# Nanobody design against an oomycete HTH La-type RNA-binding domain-containing protein

Target sequence: MAICSEFFLSPDNLVRDTFLRQHMDVDGYVPVAFVGSFQSVYSMHQDYPSLLAAMKTSTVLEFDEKNEKVRPADWKKWLWPTADGQYGVPRYIKVTDDASA

Starting nanobody, numbered sequentially along the chain: QVQLQESGGGLVQAGGSLRLSCAASGSISSIDGLGWYRQAPGKQRELVAVITRRITIYADSVKGRFTISRDNAKNTVYLQMDSLRPEDTAVYYCNAYEMPTGYSQYWGQGTQVTVSS

In silico complex, binder last:
């Protein structure tokens, strides 16, 4: 179910995939909706809740269910440098408690 | 193989607006990610915005001011830039990302945006 997403976040892909690495946050996560937009993943899981359920079953990807984001296990070496000399984009956070404003 | 051509750059005063366009040589409906990057002199090229099939991601520095959109019928992606600041001065590059045949990333030539105070 999550095999295509596991490939995109594998070392075999990440060694060359600067687009994906540029989207990793400071903890190595990318949004599930982001990787779920890629054609091979999207064609299998157009229904977003179905994609989230599939991500729970992965033994390869680490899934932050609260924030709906995933990372490879050995994520630190893939982070992309930012213009301010840090690594990774700001953390992806799903706003739930503050959404009432 | 997709060729990308940016347009709409120019000189604008701070607080002003510009709309960038990126025309693609072929259908963009199968493209996995479309976006805009920028590079100021002496700096690394940085992500500005990307639009995918499910979500849009913006750099924190442009959230609330810039809007990315796409028109698949015209094979064009847009960047609406409002409330421009001098630090937005850069060459803006259109980018397309596609995975189906061995990972491909395509870049336009770039268009200069200069924001004067």
């Amino acid at each position: 179910m999550a095999i295509c997403s596991e490939f995109f976040l594998s070392p075999d892909n990440l060694v060359r995939d600067t687009f994906l690495r540029q989207h990793m946050d400071v903890d190595g996560y990318v949004p599930v909706a982001f990787v779920g937009s890629f054609q091979s993943v999207y064609s299998m899981h157009q229904d977003y809740p179905s994609l989230l359920a599939a991500m729970k079953t992965s033994t390869v990807l680490e899934f932050d269910e609260k924030n709906e984001k995933v990372r490879p296990a050995d994520w630190k070496k893939w982070l992309w440098p930012t213009a301010d000399g840090q690594y990774g984009v700001p953390r992806y956070i799903k706003v739930t408690d503050d959404a009432s404003a | 193989q997709v060729q990308l051509q940016e347009s709409g750059g120019g000189l604008v005063q701070a607080g002003g607006s510009l709309r960038l366009s990126c025309a693609a040589s072929g259908s963009i409906s199968s493209i996995d990610g479309l976006g805009w990057y920028r590079q100021a002199p002496g700096k690394q090229r940085e992500l500005v915005a990307v639009i995918t099939r499910r979500i849009t991601i913006y750099a924190d520095s442009v959230k609330g001011r810039f809007t990315i959109s796409r028109d698949n019928a015209k094979n064009t992606v847009y960047l609406q830039m409002d409330s421009l600041r001098p630090e937005d001065t850069a060459v803006y590059y259109c980018n397309a990302y596609e995975m189906p045949t061995g990972y491909s990333q395509y870049w336009g030539q770039g268009t200069q945006v200069t924001v004067s105070s």

All structures and binding effects described here come from computational prediction, not from experiment.

## Round 1

The starting nanobody is the first template, the design to beat. Its CDR2 Arg54 hydrogen-bonds to the backbone of target Gly36, His45 and Gln46, and Ile55 contacts target Pro31, Ala33 and Phe34. In CDR3, Tyr97 hydrogen-bonds to target Asp17. True or false: Arg54Lys, Ile55Leu and Tyr97Phe would cost predicted binding.

Prediction: True, and the loss is large. No reliable pose emerges. Lysine offers fewer hydrogen-bond donors and phenylalanine lacks the hydroxyl, so lost polar contacts may be responsible.

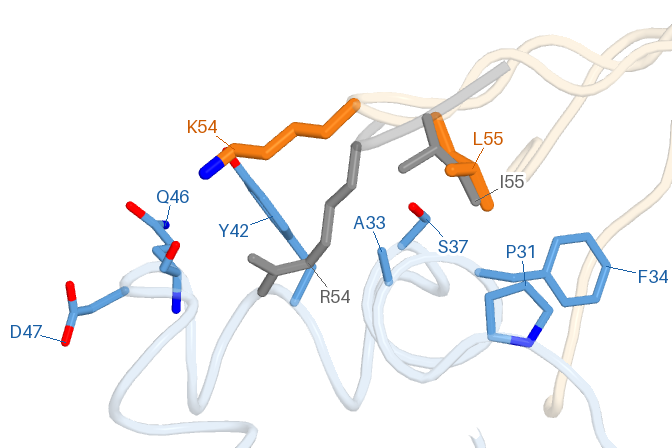
Arg54Lys and Ile55Leu overlaid on the template's pose near target Phe34, Ser37 and Gln46, with old side chains gray, new ones orange and target residues blue. Each close-up shows one of several predicted models, with close polar atoms joined by dashes; the text goes by what most predictions agree on, which may be fewer bonds.

## Round 2

Binder Arg54 lies against target Ser37 and Tyr42, while Ile55 and Ile57 share target Phe34. What is the net effect of Arg54Asn, Ile55Phe and Ile57Glu?

Prediction: A large net loss in binding, with no dependable placement. Asparagine probably falls short of arginine's partners, and glutamate brings charge to a hydrophobic contact.

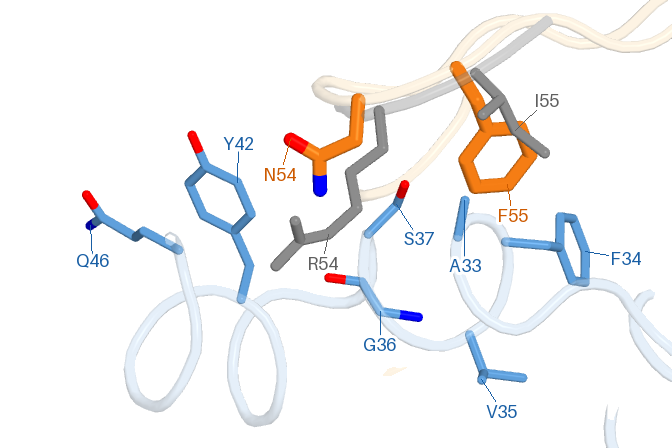
Arg54Asn and Ile55Phe overlaid on the template's pose near target Phe34, Ser37 and Tyr42.

## Round 3

Binder Ile57 touches target His23 and Phe34, whereas Leu34 in CDR1 and Thr101 in CDR3 make no persistent contact. Is the combination Leu34Val, Ile57Leu and Thr101Gly an upgrade?

Prediction: Yes, an upgrade, and it becomes the template. Leu57 keeps target Phe34 and exchanges His23 for Tyr92 and Val95; binder Val34 and Gly101 stay off the target. Binder Arg54 gains a salt bridge to target Asp97 and a backbone hydrogen bond to Asp98. Engaging the target's C-terminal stretch may explain the gain, though no single substitution can be credited.

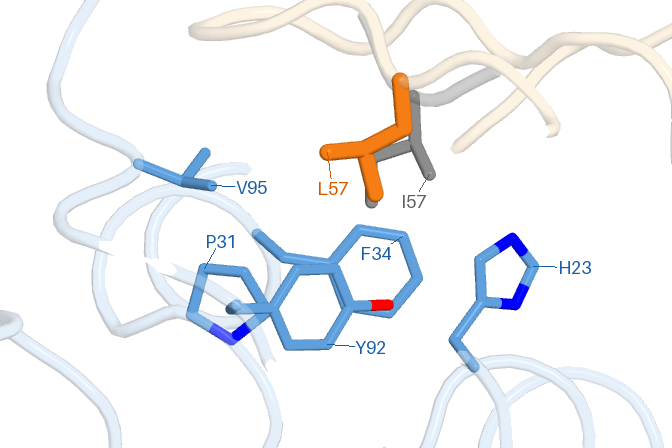
Ile57Leu among target His23, Phe34, Tyr92 and Val95.

## Round 4

Binder Asp32, in CDR1, hydrogen-bonds to the backbone of target Gln39. Thr52, in CDR2, hydrogen-bonds to target Ser37, and Met99, in CDR3, rests on target Phe8. Does the Asp32His, Thr52Ile, Met99Thr variant show enhanced predicted affinity?

Prediction: No, greatly diminished, and its position is unresolved. Isoleucine cannot replace threonine's hydroxyl, and histidine may fit poorly where the smaller aspartate meets the target backbone.

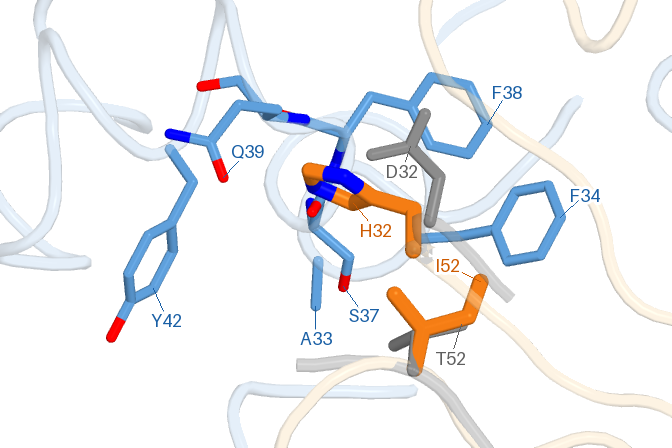
Thr52Ile and Asp32His overlaid on the template's pose near target Ser37, Phe38 and Gln39.

## Round 5

In CDR2, Val50 contacts target Phe19, and Leu57 contacts target Phe34, Tyr92 and Val95. In CDR3, Tyr103 leans on target Arg16. Is the Val50Pro, Leu57Val, Tyr103Trp variant better, worse or a tie?

Prediction: Much worse, with no credible pose. Proline may distort the strand leading into CDR2, and valine may be too short for leucine's contacts.

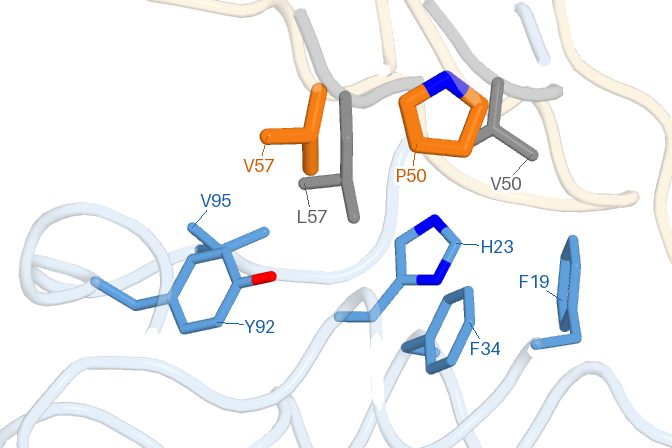
Leu57Val and Val50Pro overlaid on the template's pose near target Phe19, Phe34 and Tyr92.

## Round 6

Binder Ile51, in CDR2, touches target Ala101, Leu57 meets target Phe34 and Tyr92, and Tyr97 sits against target Asp17, Phe19 and Phe38. True or false: Ile51Thr, Leu57Val and Tyr97Trp would cost predicted binding.

Prediction: True, much binding is lost, and docking is uncertain. Two hydrophobic side chains shrink, while tryptophan adds bulk without tyrosine's hydroxyl; any of these could contribute.

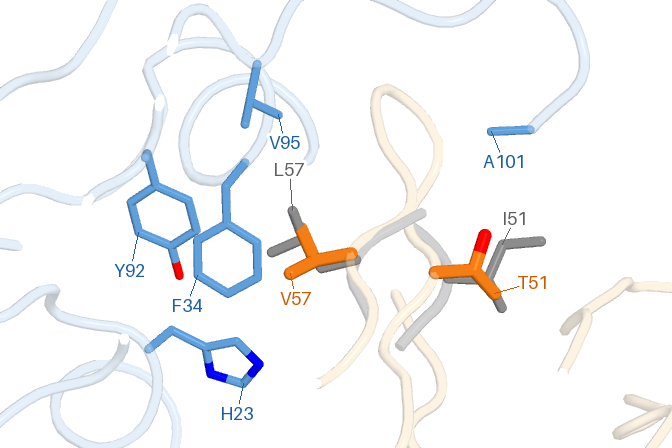
Leu57Val and Ile51Thr overlaid on the template's pose near target Phe34, Tyr92 and Ala101.

## Round 7

Binder Asp32 contacts target Phe38 and Gln39, Arg54 pairs with target Asp97, and Tyr97 bonds to target Asp17. What is the net effect of Asp32Arg, Arg54Lys and Tyr97Ile?

Prediction: A large net loss in binding, leaving no trustworthy pose. Lysine preserves the charge but probably not arginine's hydrogen-bond network. The charge reversal and the lost aromatic ring are also suspects.

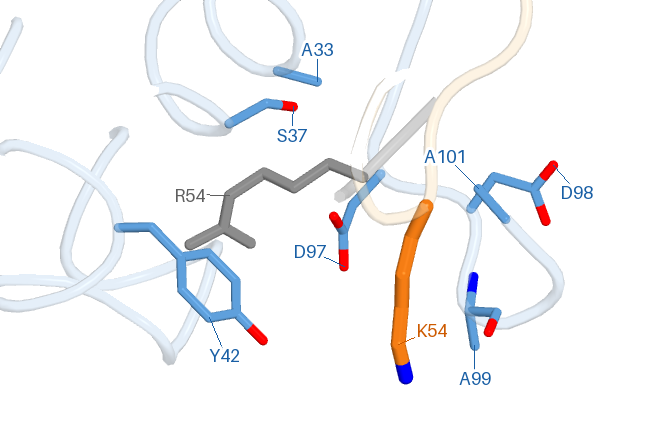
Arg54Lys overlaid on the template's pose near target Ser37, Tyr42 and Asp97.

## Round 8

Binder Ile55 covers target Ala33, Phe34 and Val95. In CDR3, Asn95 grazes target Phe19 and Tyr103 contacts target Arg16. Is Ile55Ser with Asn95Tyr and Tyr103Trp an upgrade?

Prediction: No, a steep downgrade. Binder Tyr95 settles against target Phe19 and Trp103 keeps target Arg16, but Ser55 only brushes target Phe34. Binder Arg54 also loses packing against target Asp97, as does Met99 against target Phe8. The lost hydrophobic cover plausibly outweighs the new aromatic contact.

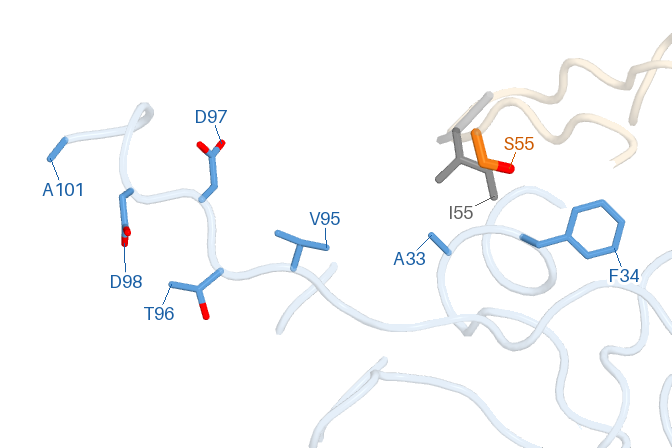
Ile55Ser near target Ala33, Phe34 and Val95.

## Round 9

Binder Asp32 bonds to the backbone of target Gln39, Arg54 forms a salt bridge with target Asp97, and Tyr103 lies along target Arg16. Do Asp32Val, Arg54Ile and Tyr103Gln enhance predicted affinity?

Prediction: No, it is sharply diminished, and no binding mode stands out. Valine and isoleucine cannot make side-chain hydrogen bonds, which probably removes two anchors together.

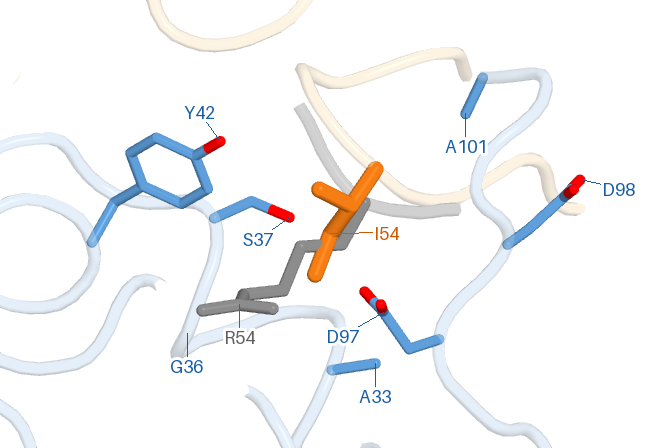
Arg54Ile overlaid on the template's pose near target Gly36, Tyr42 and Asp97.

## Round 10

Binder Ile31, in CDR1, has no lasting target contact, and Met99 rests on target Phe8. Tag the Ile31Val, Met99Lys variant: better, worse or tie?

Prediction: Better, and both substitutions enter the template. Lys99 keeps target Phe8 and adds a hydrogen bond to target Asn13. Its hydrocarbon stem can pack like methionine while its amine reaches a polar partner. This is the likelier source of the gain, although Val31, still out of contact, could help indirectly.

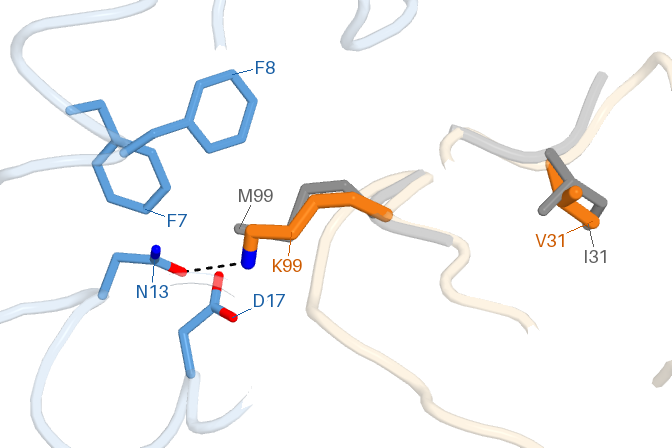
Met99Lys and Ile31Val with target Phe7, Phe8, Asn13 and Asp17.

## Round 11

In CDR2, Arg53 hydrogen-bonds to target Ser37 and Gln39, and Arg54 pairs with target Asp97. Binder Tyr97 bonds to target Asp17. True or false: Arg53Met, Arg54Leu and Tyr97Asp would cost predicted binding.

Prediction: True, heavily, and no convincing pose remains. Both arginines' side-chain bonds become impossible, and the new aspartate could repel target Asp17.

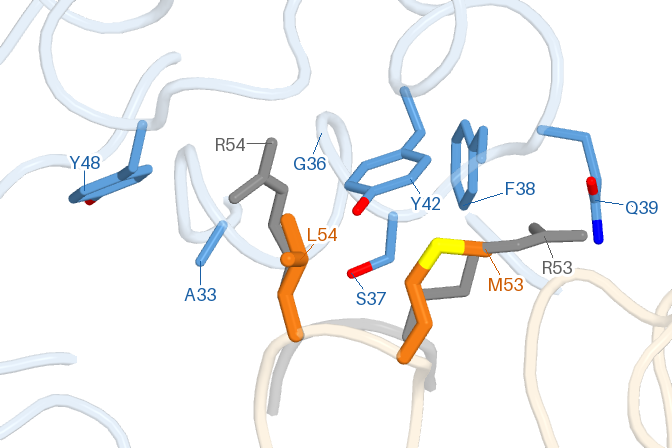
Arg54Leu and Arg53Met near target Ser37, Gln39 and Tyr42.

## Round 12

Binder Val50 touches target Phe19, and Arg54 links target Gly36, His45, Gln46 and Asp97. What is the net effect of Val50Gln and Arg54Leu?

Prediction: A large net loss in binding, and the pose shifts. Leu54 lies against target Ala33, Gly36, Tyr42 and Tyr48 but makes none of arginine's polar bonds. Gln50 leaves target Phe19 and merely skims Phe34, while binder Tyr37 moves its hydrogen bond from target Gln22 to His23. Packing at position 54 seems insufficient to hold the orientation, though glutamine may share responsibility.

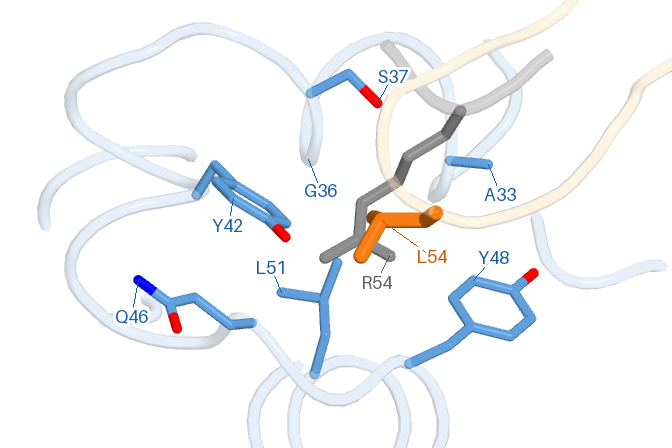
Arg54Leu among target Ala33, Gly36, Tyr42 and Tyr48.

## Round 13

Binder Tyr97 hydrogen-bonds to target Asp17 and lies against Phe19 and Phe38, while Tyr103 contacts target Arg16 and Asp17. Is Tyr97Phe with Tyr103Phe an upgrade?

Prediction: No, a major downgrade. Both rings still pack, with Phe97 adding target Phe34 and Phe103 adding target Asn13. However, position 97 loses its contact with target Asp17, and binder Val50 loses target Phe19. Only two hydroxyls are removed, and the one at position 97 probably matters more because it makes a hydrogen bond in the template.

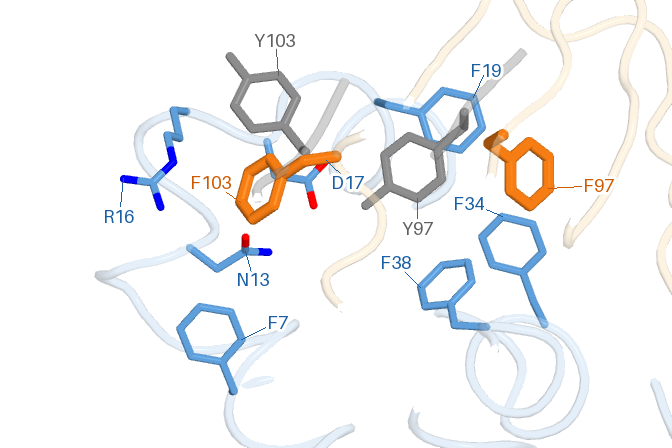
Tyr97Phe and Tyr103Phe among target Arg16, Asp17, Phe19 and Phe38.

## Round 14

Binder Leu57 contacts target Phe34 and Tyr92. Gln105, in CDR3, hydrogen-bonds to target Thr18 and touches Phe19. Does the Leu57Ile, Gln105Ile variant show enhanced predicted affinity?

Prediction: No, strongly diminished, without a reliable placement. Ile57 is compatible with a pose in the starting design, so suspicion falls on losing glutamine's hydrogen bond, although the reversion may also cost something.

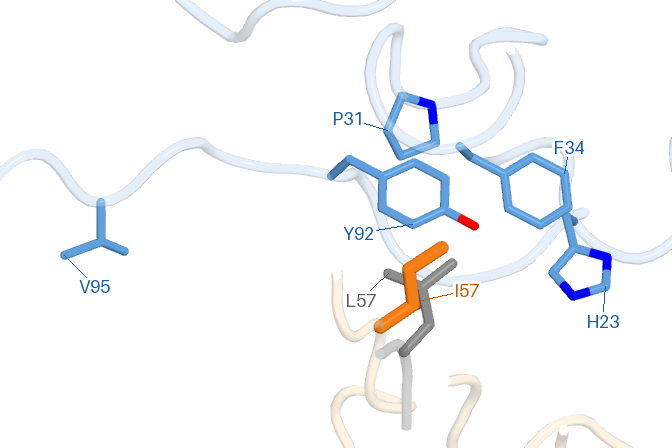
Leu57Ile near target His23, Phe34 and Tyr92.

## Round 15

Binder Asp32 bonds to the backbone of target Gln39, Val50 meets target Phe19, and Arg54 reaches target Tyr42 and Asp97. Better, worse or tie for Asp32Asn, Val50Ile and Arg54Gly?

Prediction: Far worse, with the pose undetermined. Two substitutions are conservative, but glycine removes arginine's entire side chain and loosens the loop, making it the likeliest cause.

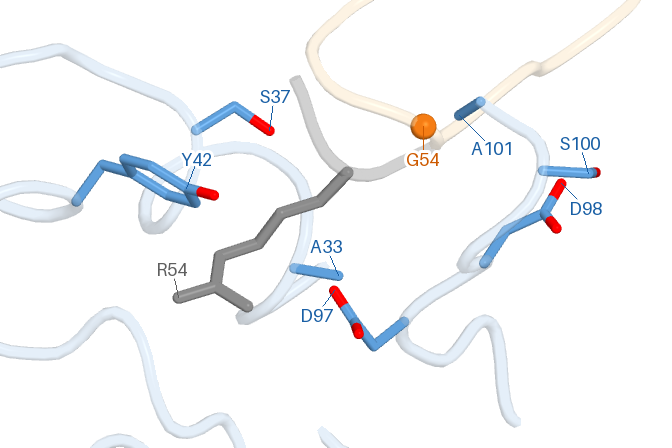
Arg54Gly overlaid on the template's pose near target Ser37, Tyr42 and Asp97.

## Round 16

Binder Arg53 hydrogen-bonds to target Ser37 and Gln39 and lies against Tyr42. Binder Tyr97 contacts target Asp17, Phe19 and Phe38. True or false: Arg53Lys and Tyr97Asn would cost predicted binding.

Prediction: True, the loss is large and no firm pose is found. Lysine may not bridge both of arginine's partners, and asparagine lacks tyrosine's reach and ring.

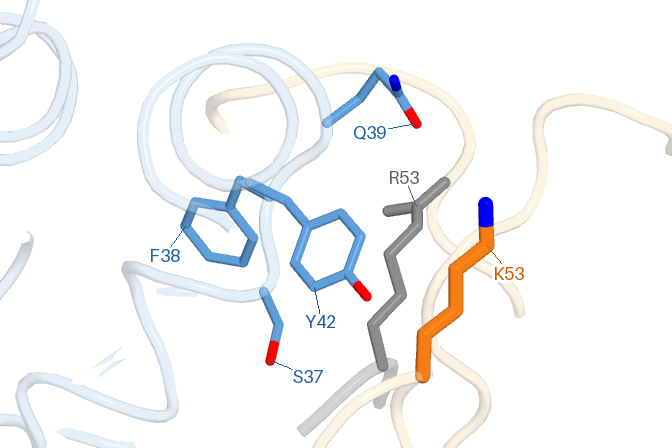
Arg53Lys overlaid on the template's pose near target Ser37, Gln39 and Tyr42.

## What this target wants from a binder

The best design comes from round 10 and carries Ile31Val, Leu34Val, Ile57Leu, Met99Lys and Thr101Gly. Its predicted binding is far better than the starting nanobody's, and its modelled interface is moderately confident.

Final sequence: QVQLQESGGGLVQAGGSLRLSCAASGSISSVDGVGWYRQAPGKQRELVAVITRRITLYADSVKGRFTISRDNAKNTVYLQMDSLRPEDTAVYYCNAYEKPGGYSQYWGQGTQVTVSS

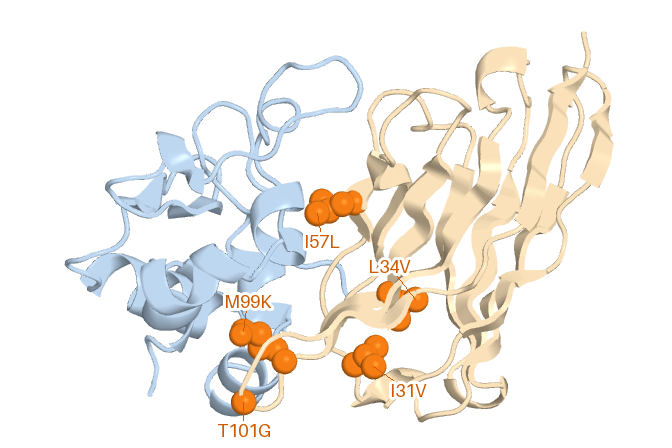
The final complex, with the target pale blue, the binder pale orange and side chains that differ from the start as orange spheres.

In CDR2, the predictions favor arginine at 54, bonding to the backbone of target Gly36, His45 and Gln46 and pairing with target Asp97. Binder Arg53 and Thr52 add hydrogen bonds around target Ser37 and Gln39, supported by Asp32 from CDR1. Aliphatic Val50, Ile55 and Leu57 cover target Phe19, Ala33, Phe34 and Tyr92. In the framework, Tyr37 bonds to target Gln22 and Leu47 touches target His23.

In CDR3, the predictions favor side chains that both pack and hydrogen-bond: Tyr97 for target Phe19, Phe38 and Asp17, Lys99 for target Phe8 and Asn13, and Gln105 for target Phe19 and Thr18. Binder Tyr103 lays its ring against target Arg16.

The predictions argue against replacing binder Asp32, Arg53, Arg54 or Tyr97, even with close relatives, and against shrinking or adding polarity to the aliphatic CDR2 residues. Every round changes several positions, so these preferences are inferred from combinations of substitutions.